Side-chain choices for a minibinder against a MIP18 family-like domain

How can a small helical protein cover a nonpolar patch that is bordered by charges of both signs? That is the problem posed by this site on a eukaryotic MIP18 family-like domain-containing protein, where helices display leucine, methionine and isoleucine beside lysine and glutamate, and loops add prolines and further charges. All structures and binding outcomes here are computer predictions, not measurements.

Target sequence: MTIPEQIRDIRDPEHPHSLEVLGVVRKELIEVDDEQSKVLVYFSPTITRCSLATLIGLSIKVKLLRSLPSRFKVRVEITPGTHETEEDINKQLADKERVAAAMENPNLAKMVNICLEGCF

Starting binder, 93 residues: PSARQIRRLRRIMRRNDRLERRGSTSRQRRARYWREFNTPDGLEMAEALLTMMEEVFDRLERRGRPSDRARMRRTERRMFSVYDIIERLKALQ

Structure prediction before any mutation:
């Protein structure tokens, strides 16, 4: 499966639609450098001021980290100008050890897994 | 959680259910949760509520009936709303 196909069906935590249907993720905002084993995904949350934006970004990152060969470095960032606290969210999503520690939280892991339930 | 805490959480859930039936938005219902849980023990209480909702969700998921899809989606929305409250409370710590 391609990278756009891996993330398009992730559920939005607030709306009864996928990230693709809501325009949160778009193929044009996914950058893949197979030679350097790098992926950058921009997403545009429907919620401009909410901790749920972090949850969306985390769900994308977890999906790709589980689905891609371990050599890939995955960056997930908010599309510039689409969220008031985008710098803080991007910093949280960039920190690999913070992401791993966040997934040790059982509540957060459950919320992520619910968002990912529709993905195959 | 104590019997008193469980009664309080059930009361909070029933009030939120009434607001939803009256046509409230998710944002309005989250604002009500914030008022209920912005207290010294609110983080513990909100985490207990999320656990209770997870148990409901897990039962519906295991049963797997198509007729439960609307109830599962409502439970999901409520879980995400309470999760948002938990994260806001942590940010105040």
């Amino acid at each position: 499966m391609t990278i756009p196909e891996q993330i398009r069906d992730i559920r939005d935590p607030e709306h009864p639609h996928s990230l693709e249907v809501l325009g949160v993720v778009r193929k044009e905002l996914i950058e893949v450098d197979d030679e350097q084993s790098k992926v950058l995904v921009y997403f545009s949350p429907t919620i401009t001021r909410c901790s749920l934006a972090t949850l969306i970004g985390l769900s994308i990152k977890v999906k790709l980290l589980r689905s891609l060969p371990s050599r890939f470095k995955v960056r997930v960032e908010i599309t510039p100008g689409t969220h008031e606290t985008e710098e803080d969210i991007n910093k949280q999503l960039a920190d690999k050890e913070r992401v791993a520690a966040a997934m040790e939280n059982p509540n957060l892991a459950k919320m992520v897994n619910i968002c990912l339930e529709g993905c195959f | 959680p104590s019997a008193r805490q469980i009664r309080r959480l059930r009361r909070i859930m029933r009030r939120n259910d009434r607001l939803e039936r009256r046509g409230s938005t998710s944002r309005q219902r989250r604002a009500r949760y914030w008022r209920e849980f912005n207290t010294p023990d609110g983080l513990e209480m909100a985490e207990a509520l999320l656990t209770m909702m997870e148990e409901v969700f897990d039962r519906l998921e295991r049963r797997g009936r198509p007729s439960d899809r609307a109830r599962m989606r409502r439970t999901e929305r409520r879980m995400f709303s309470v999760y948002d409250i938990i994260e806001r409370l942590k940010a105040l710590q």

The binder meets the target mainly through helices 3 and 4, with a smaller contact from helix 2. Each step alters the reference, meaning the best design so far, and is compared with it. Substitutions are carried forward only when the variant becomes the new reference.

Step 1. What does Asp58Tyr, in binder helix 3, do to the starting design?

Result: The variant scores far below the reference. Asp58 forms a salt bridge with target Lys110, whereas the tyrosine variant cannot be placed reliably on the target. Losing the negative charge, adding a bulky ring, or both may be responsible.

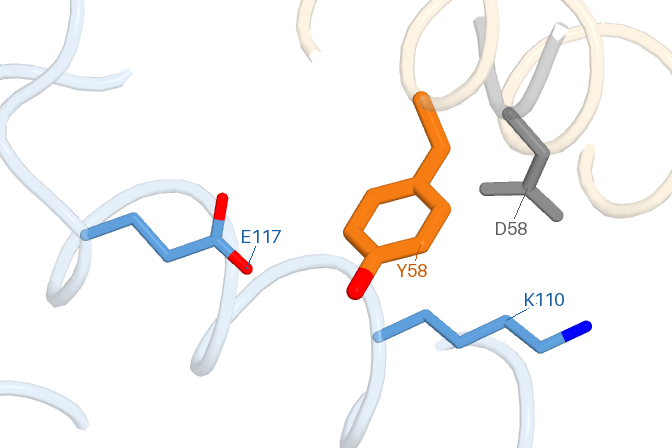
Asp58Tyr with target Lys110 and Glu117, showing the old side chain in gray, the new one in orange and target residues in blue. In every panel, a dashed line is a polar contact in that particular model; the discussion ignores those that don't recur across predictions.

Step 2. How does Tyr83Pro, in helix 4, fare?

Result: The predicted effect is strongly negative. Tyr83 rests against target Leu108 and Met111, and with proline the modelled binding arrangement becomes uncertain. Proline probably costs twice, by removing a broad packing surface and by interrupting the helix's backbone hydrogen bonds.

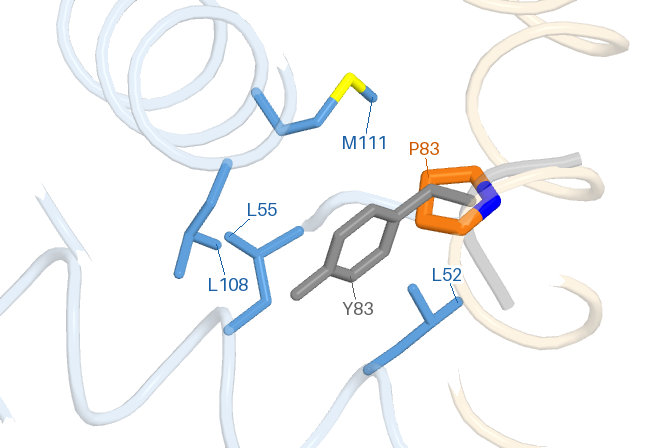
Tyr83Pro, overlaid on the reference pose, with target Leu52, Leu55, Leu108 and Met111.

Step 3. What follows from Phe57Tyr, which adds a hydroxyl in helix 3?

Result: It is predicted to be beneficial, and the variant becomes the reference. The ring keeps its contacts with target Lys110 and Ile114, while the hydroxyl donates a hydrogen bond to target Glu117. Adding a polar partner without sacrificing packing plausibly explains the gain.

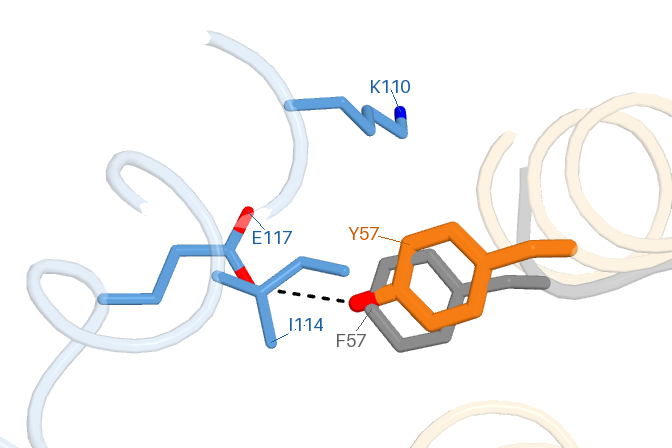
Phe57Tyr with target Lys110, Ile114 and Glu117.

Step 4. What is the effect of Ser26Ala in helix 2?

Result: It is predicted to be neutral, so serine stays. Ser26 only grazes target Glu14, and alanine makes no lasting contact, which suggests that the hydroxyl contributes little.

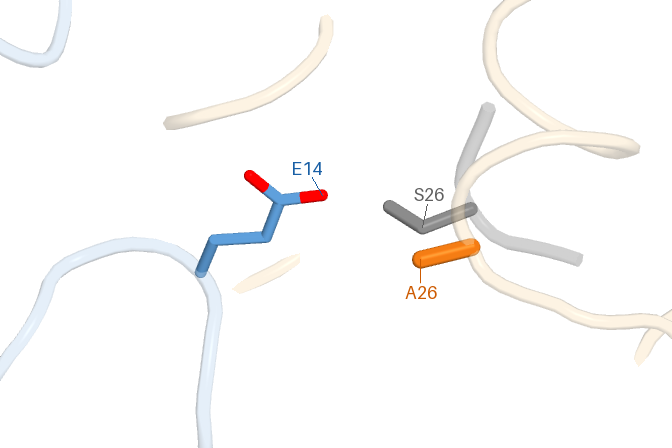
Ser26Ala with target Glu14.

Step 5. How does Glu76Ala, in helix 4, compare with the reference?

Result: It scores above the reference and is carried forward. Glu76 forms a salt bridge with target Arg11 and touches Ile114, but it also lies near the target's negatively charged Glu117. Alanine gives up these contacts and sits against target Phe120. Relief from repulsion or crowding seems to be worth more than the salt bridge.

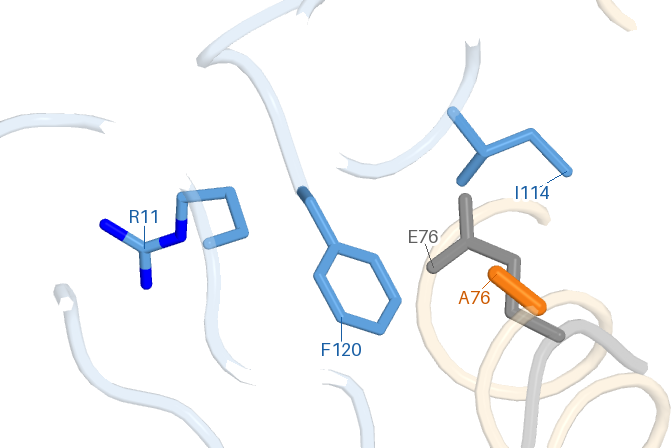
Glu76Ala with target Arg11, Ile114 and Phe120.

Step 6. What happens with Arg77Phe, one residue along helix 4?

Result: The predicted effect is positive, and Phe77 joins the reference. Arginine hardly reaches target Glu14, whereas phenylalanine lies against the target loop of Pro13, Glu14, His15 and Pro16, as well as Phe120. Proline and aromatic rings offer good surfaces for another ring, which probably accounts for the gain. The design improves even though the hydrogen bond from binder Tyr57 to target Glu117 disappears, as does the close approach of binder Glu61 to that same acid.

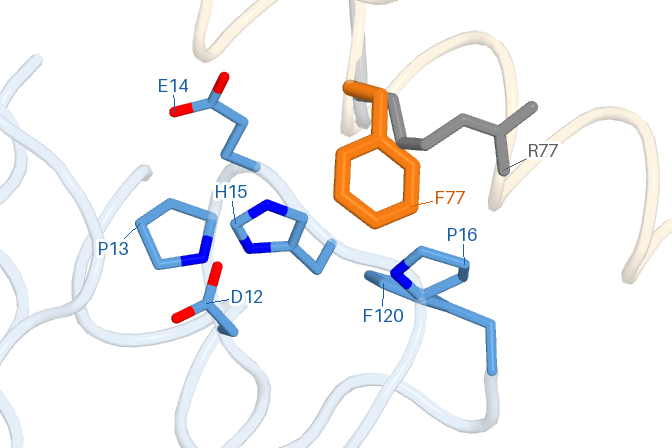
Arg77Phe with target Asp12 through Pro16 and Phe120.

Step 7. What do Ala76Ile and Glu87His, both in helix 4, do together?

Result: The pair scores far below the reference. Ile76 keeps the contact with target Phe120 and adds Ile114, while His87 loses the contact Glu87 makes with target Ser51. Elsewhere, binder Met79 parts from target Ile114, binder Asp84 loses its salt bridge to target Arg49, and binder Glu61 again nears target Glu117. The branched isoleucine may push helix 4 out of position, but the two substitutions cannot be judged separately.

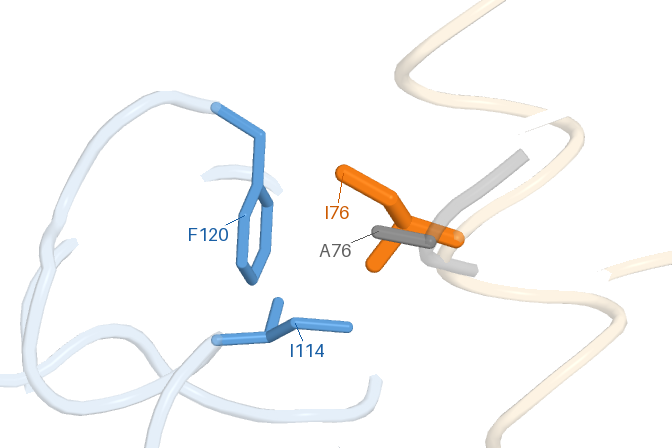
Ala76Ile with target Ile114 and Phe120.

Step 8. What comes of reversing a charge in helix 2 with Arg27Glu?

Result: The variant scores about level with the reference and is set aside. Neither side chain holds a contact with the target, so the charge here seems to matter little.

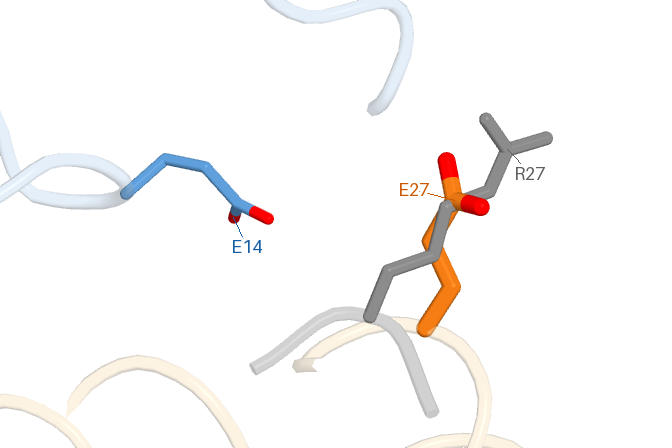
Arg27Glu with target Glu14.

Step 9. How does Ser26Arg, also in helix 2, fare?

Result: The predicted effect is neutral, and Ser26 remains. Like serine, arginine only brushes target Glu14. Placing opposite charges near each other does not guarantee a salt bridge, especially when the side chains are flexible.

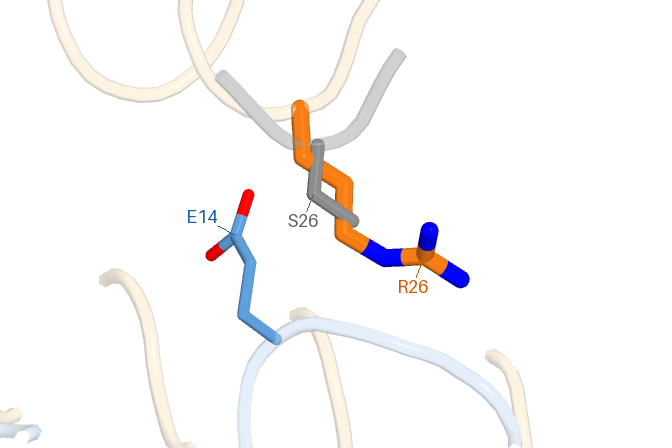
Ser26Arg with target Glu14.

Step 10. What is the combined effect of Tyr83Gly and Asp84Tyr in helix 4?

Result: The pair is predicted to be strongly deleterious. In the reference, Tyr83 covers target Leu108 and Met111, while Asp84 forms a salt bridge with target Arg49, hydrogen bonds to Ser51 and touches Leu52. The variant yields no dependable model of the complex. Glycine removes a ring and tends to loosen helices, and tyrosine removes a charge, so either could contribute.

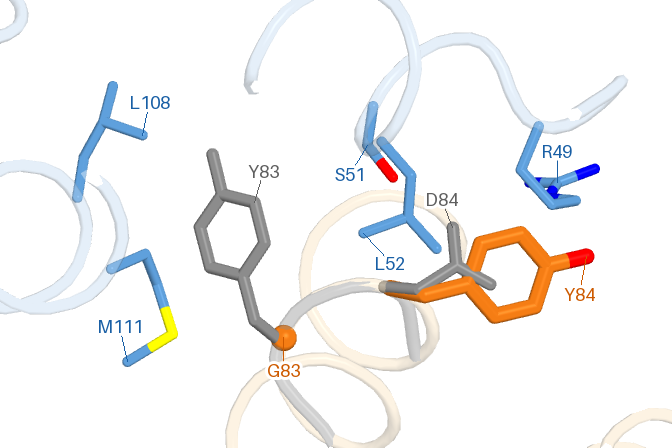
Tyr83Gly and Asp84Tyr, overlaid on the reference pose, with target Arg49, Ser51, Leu52, Leu108 and Met111.

Step 11. What does Glu61Tyr do in helix 3?

Result: It scores about the same as the reference and is not kept. Glu61 skims target Lys110, whereas tyrosine lies against target Glu117 and Cys119. Binder Tyr57 also regains its hydrogen bond to Glu117, and binder Tyr83 reaches target Asn107. The contacts do not explain why these additions bring no benefit.

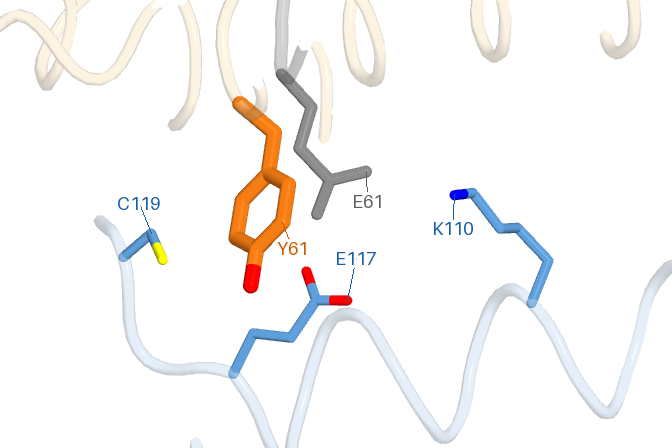
Glu61Tyr with target Lys110, Glu117 and Cys119.

Step 12. How does the design respond to Phe77Tyr in helix 4?

Result: The substitution is predicted to be neutral, so Phe77 stays. Tyrosine preserves the ring's contacts, extends to target Asp12, and hydrogen bonds to the target backbone at Asp12 and His15. These bonds may only repay the cost of taking the polar groups out of water, leaving the ring as the useful feature.

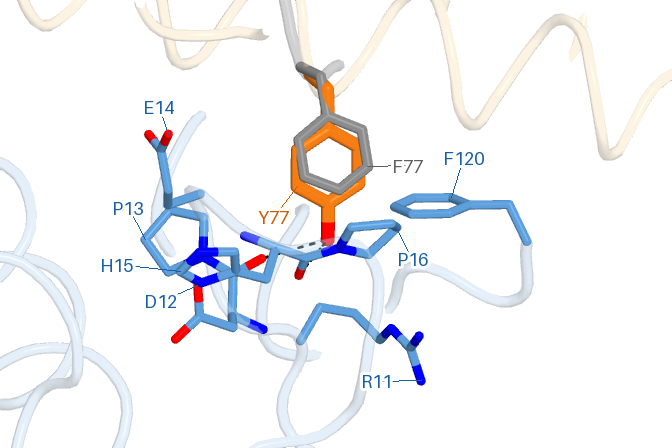
Phe77Tyr with target Arg11 through Pro16 and Phe120.

Step 13. What follows from Arg73Ser, earlier in helix 4?

Result: Predicted binding is essentially unchanged, and the reference stands. Arg73 leans on target Pro16 and Phe120; serine keeps Phe120 and hydrogen bonds to target Arg11. Binder Phe80 also reaches Arg11 and Tyr57 recovers its hydrogen bond, but binder Ala76 leaves Phe120 and Glu61 nears target Glu117. The gains and losses may cancel.

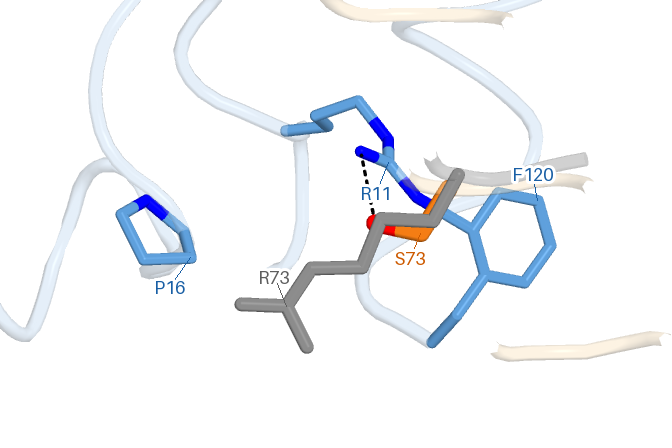
Arg73Ser with target Arg11, Pro16 and Phe120.

Step 14. What happens when Phe80Tyr adds a hydroxyl in helix 4?

Result: The predicted effect is strongly negative. Phe80 nestles among target Pro13, Leu55, Met111, Ile114 and Cys115, and the tyrosine variant has no trustworthy placement. This nonpolar pocket probably lacks either room or a partner for the hydroxyl, unlike the surroundings of binder positions 57 and 77.

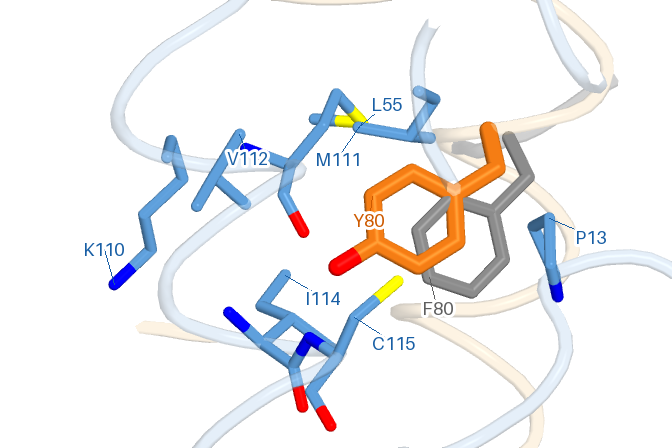
Phe80Tyr, overlaid on the reference pose, with target residues including Pro13, Leu55, Met111, Ile114 and Cys115.

Step 15. What does Asp84Tyr, in helix 4, do on its own?

Result: It scores below the reference. Tyrosine still touches target Arg49 but gives up the salt bridge, the hydrogen bond to target Ser51 and the contact with Leu52. A short carboxylate appears better matched to this polar spot. The loss is smaller than in step 10, suggesting that Tyr83Gly adds damage of its own there.

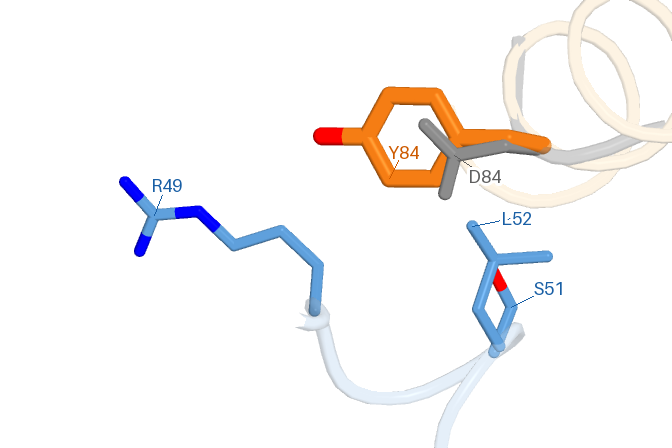
Asp84Tyr with target Arg49, Ser51 and Leu52.

Step 16. How do Glu20Asp in helix 1 and Glu54Val in helix 3 fare together?

Result: The pair is predicted to be beneficial, and both enter the reference. Position 20 has no persistent target contact with either acid. Glu54 touches target Lys110, and valine adds Asn107. Nearby, binder Leu50 reaches target Met111 and binder Thr51 hydrogen bonds to Asn107, although binder Glu61 moves close to target Glu117. A compact nonpolar valine may let helix 3 settle more snugly, but neither substitution is tested alone, so the credit belongs to the pair.

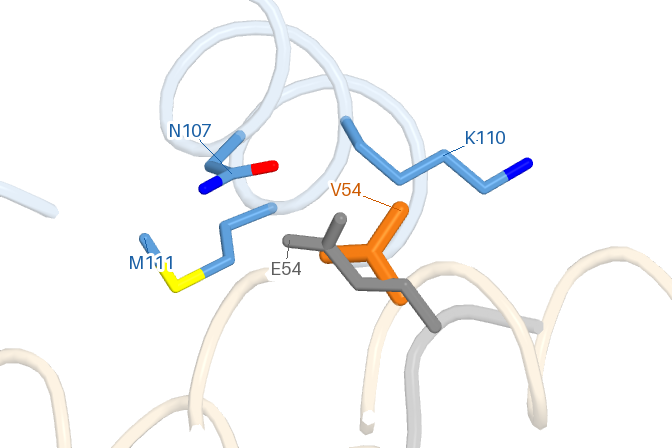
Glu54Val with target Asn107, Lys110 and Met111.

Step 17. What is the effect of Ala76Lys in helix 4?

Result: The variant scores far below the reference. Lysine touches target Ile114 in place of Phe120. Binder Arg73 also loses Phe120 and binder Phe77 loses target Pro13 and His15, while binder Ser26 gains a hydrogen bond to target Glu14. Since alanine outranks both glutamate and lysine, size is a likelier problem than the sign of the charge, a reading that also fits step 7.

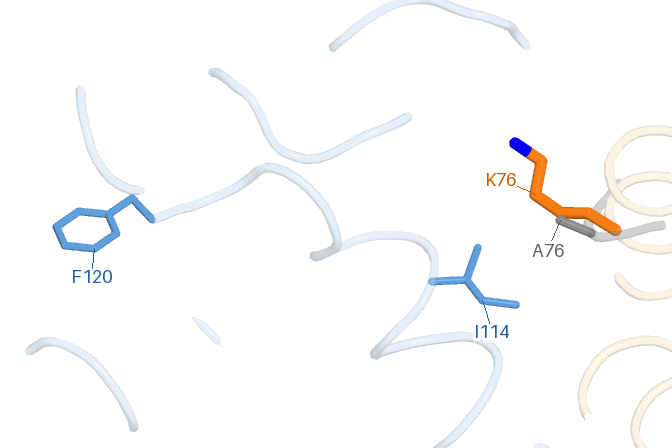
Ala76Lys with target Ile114 and Phe120.

Step 18. What comes of lengthening an acid in helix 3 with Asp58Glu?

Result: The predicted effect is neutral, and Asp58 is retained. Glutamate stays against target Lys110, though without aspartate's salt bridge. That particular bridge thus seems dispensable, and the loss with tyrosine in step 1 may reflect its bulk or the absence of a negative charge near the lysine.

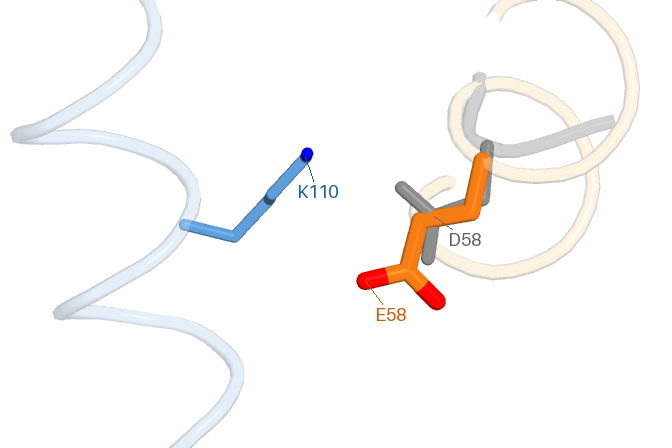
Asp58Glu with target Lys110.

Step 19. How does Phe77Asp, in helix 4, compare with the reference?

Result: It is predicted to be strongly deleterious. Phe77 covers the target loop from Pro13 to Pro16. With aspartate the binder shifts, and position 77 instead hydrogen bonds to the side chain and backbone of target Ser51. Binder Ala76 loses target Phe120, and binder Asp84 loses target Leu52. A small acid probably cannot replace the ring's packing, and target Glu14 may repel it.

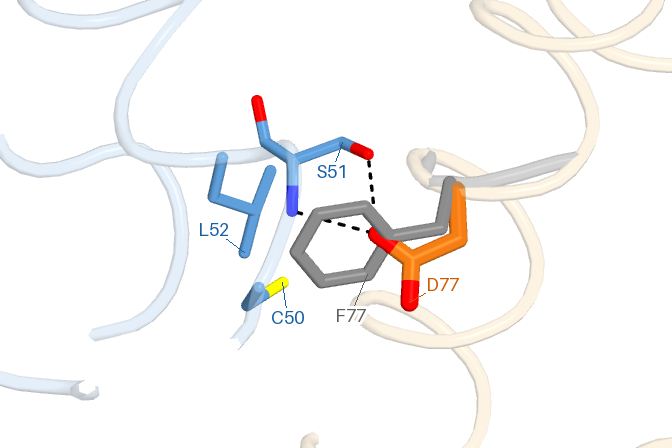
Phe77Asp, with the reference binder overlaid on the variant's pose, and target Cys50, Ser51 and Leu52.

The best design of the series is the reference from step 16. It carries Glu20Asp, Glu54Val, Phe57Tyr, Glu76Ala and Arg77Phe, scores far above the start, and has a confidently predicted interface.

Final sequence: PSARQIRRLRRIMRRNDRLDRRGSTSRQRRARYWREFNTPDGLEMAEALLTMMVEVYDRLERRGRPSDRARMRRTAFRMFSVYDIIERLKALQ

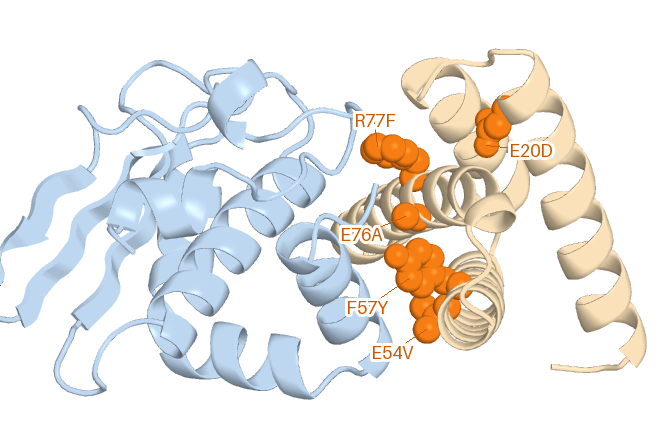
The whole final complex, with the target in pale blue, the binder in pale orange and side chains that differ from the start as orange spheres.

What, then, does this target want from a binder? The predictions favor an aromatic face on helix 4: phenylalanine at 80 in the pocket of target Pro13, Leu55, Met111 and Cys115, tyrosine at 83 over target Leu108 and Met111, and phenylalanine or tyrosine at 77 against the loop from Pro13 to Pro16. Binder Met79 extends this nonpolar surface. Beside it, they favor a small alanine at 76 next to target Phe120, and aspartate at 84 to pair with target Arg49 and Ser51.

On helix 3, the predictions favor tyrosine at 57 against target Lys110 and Ile114, and either acid at 58 near Lys110. Valine at 54 is supported only in combination with Asp20. Binder positions 26, 27, 61 and 73 tolerate the substitutions tried, and extra contacts there do not by themselves improve predicted binding. The choices to avoid are long or bulky side chains at 76, charged ones at 77, tyrosine at 58, 80 or 84, and proline or, probably, glycine in place of the ring at 83.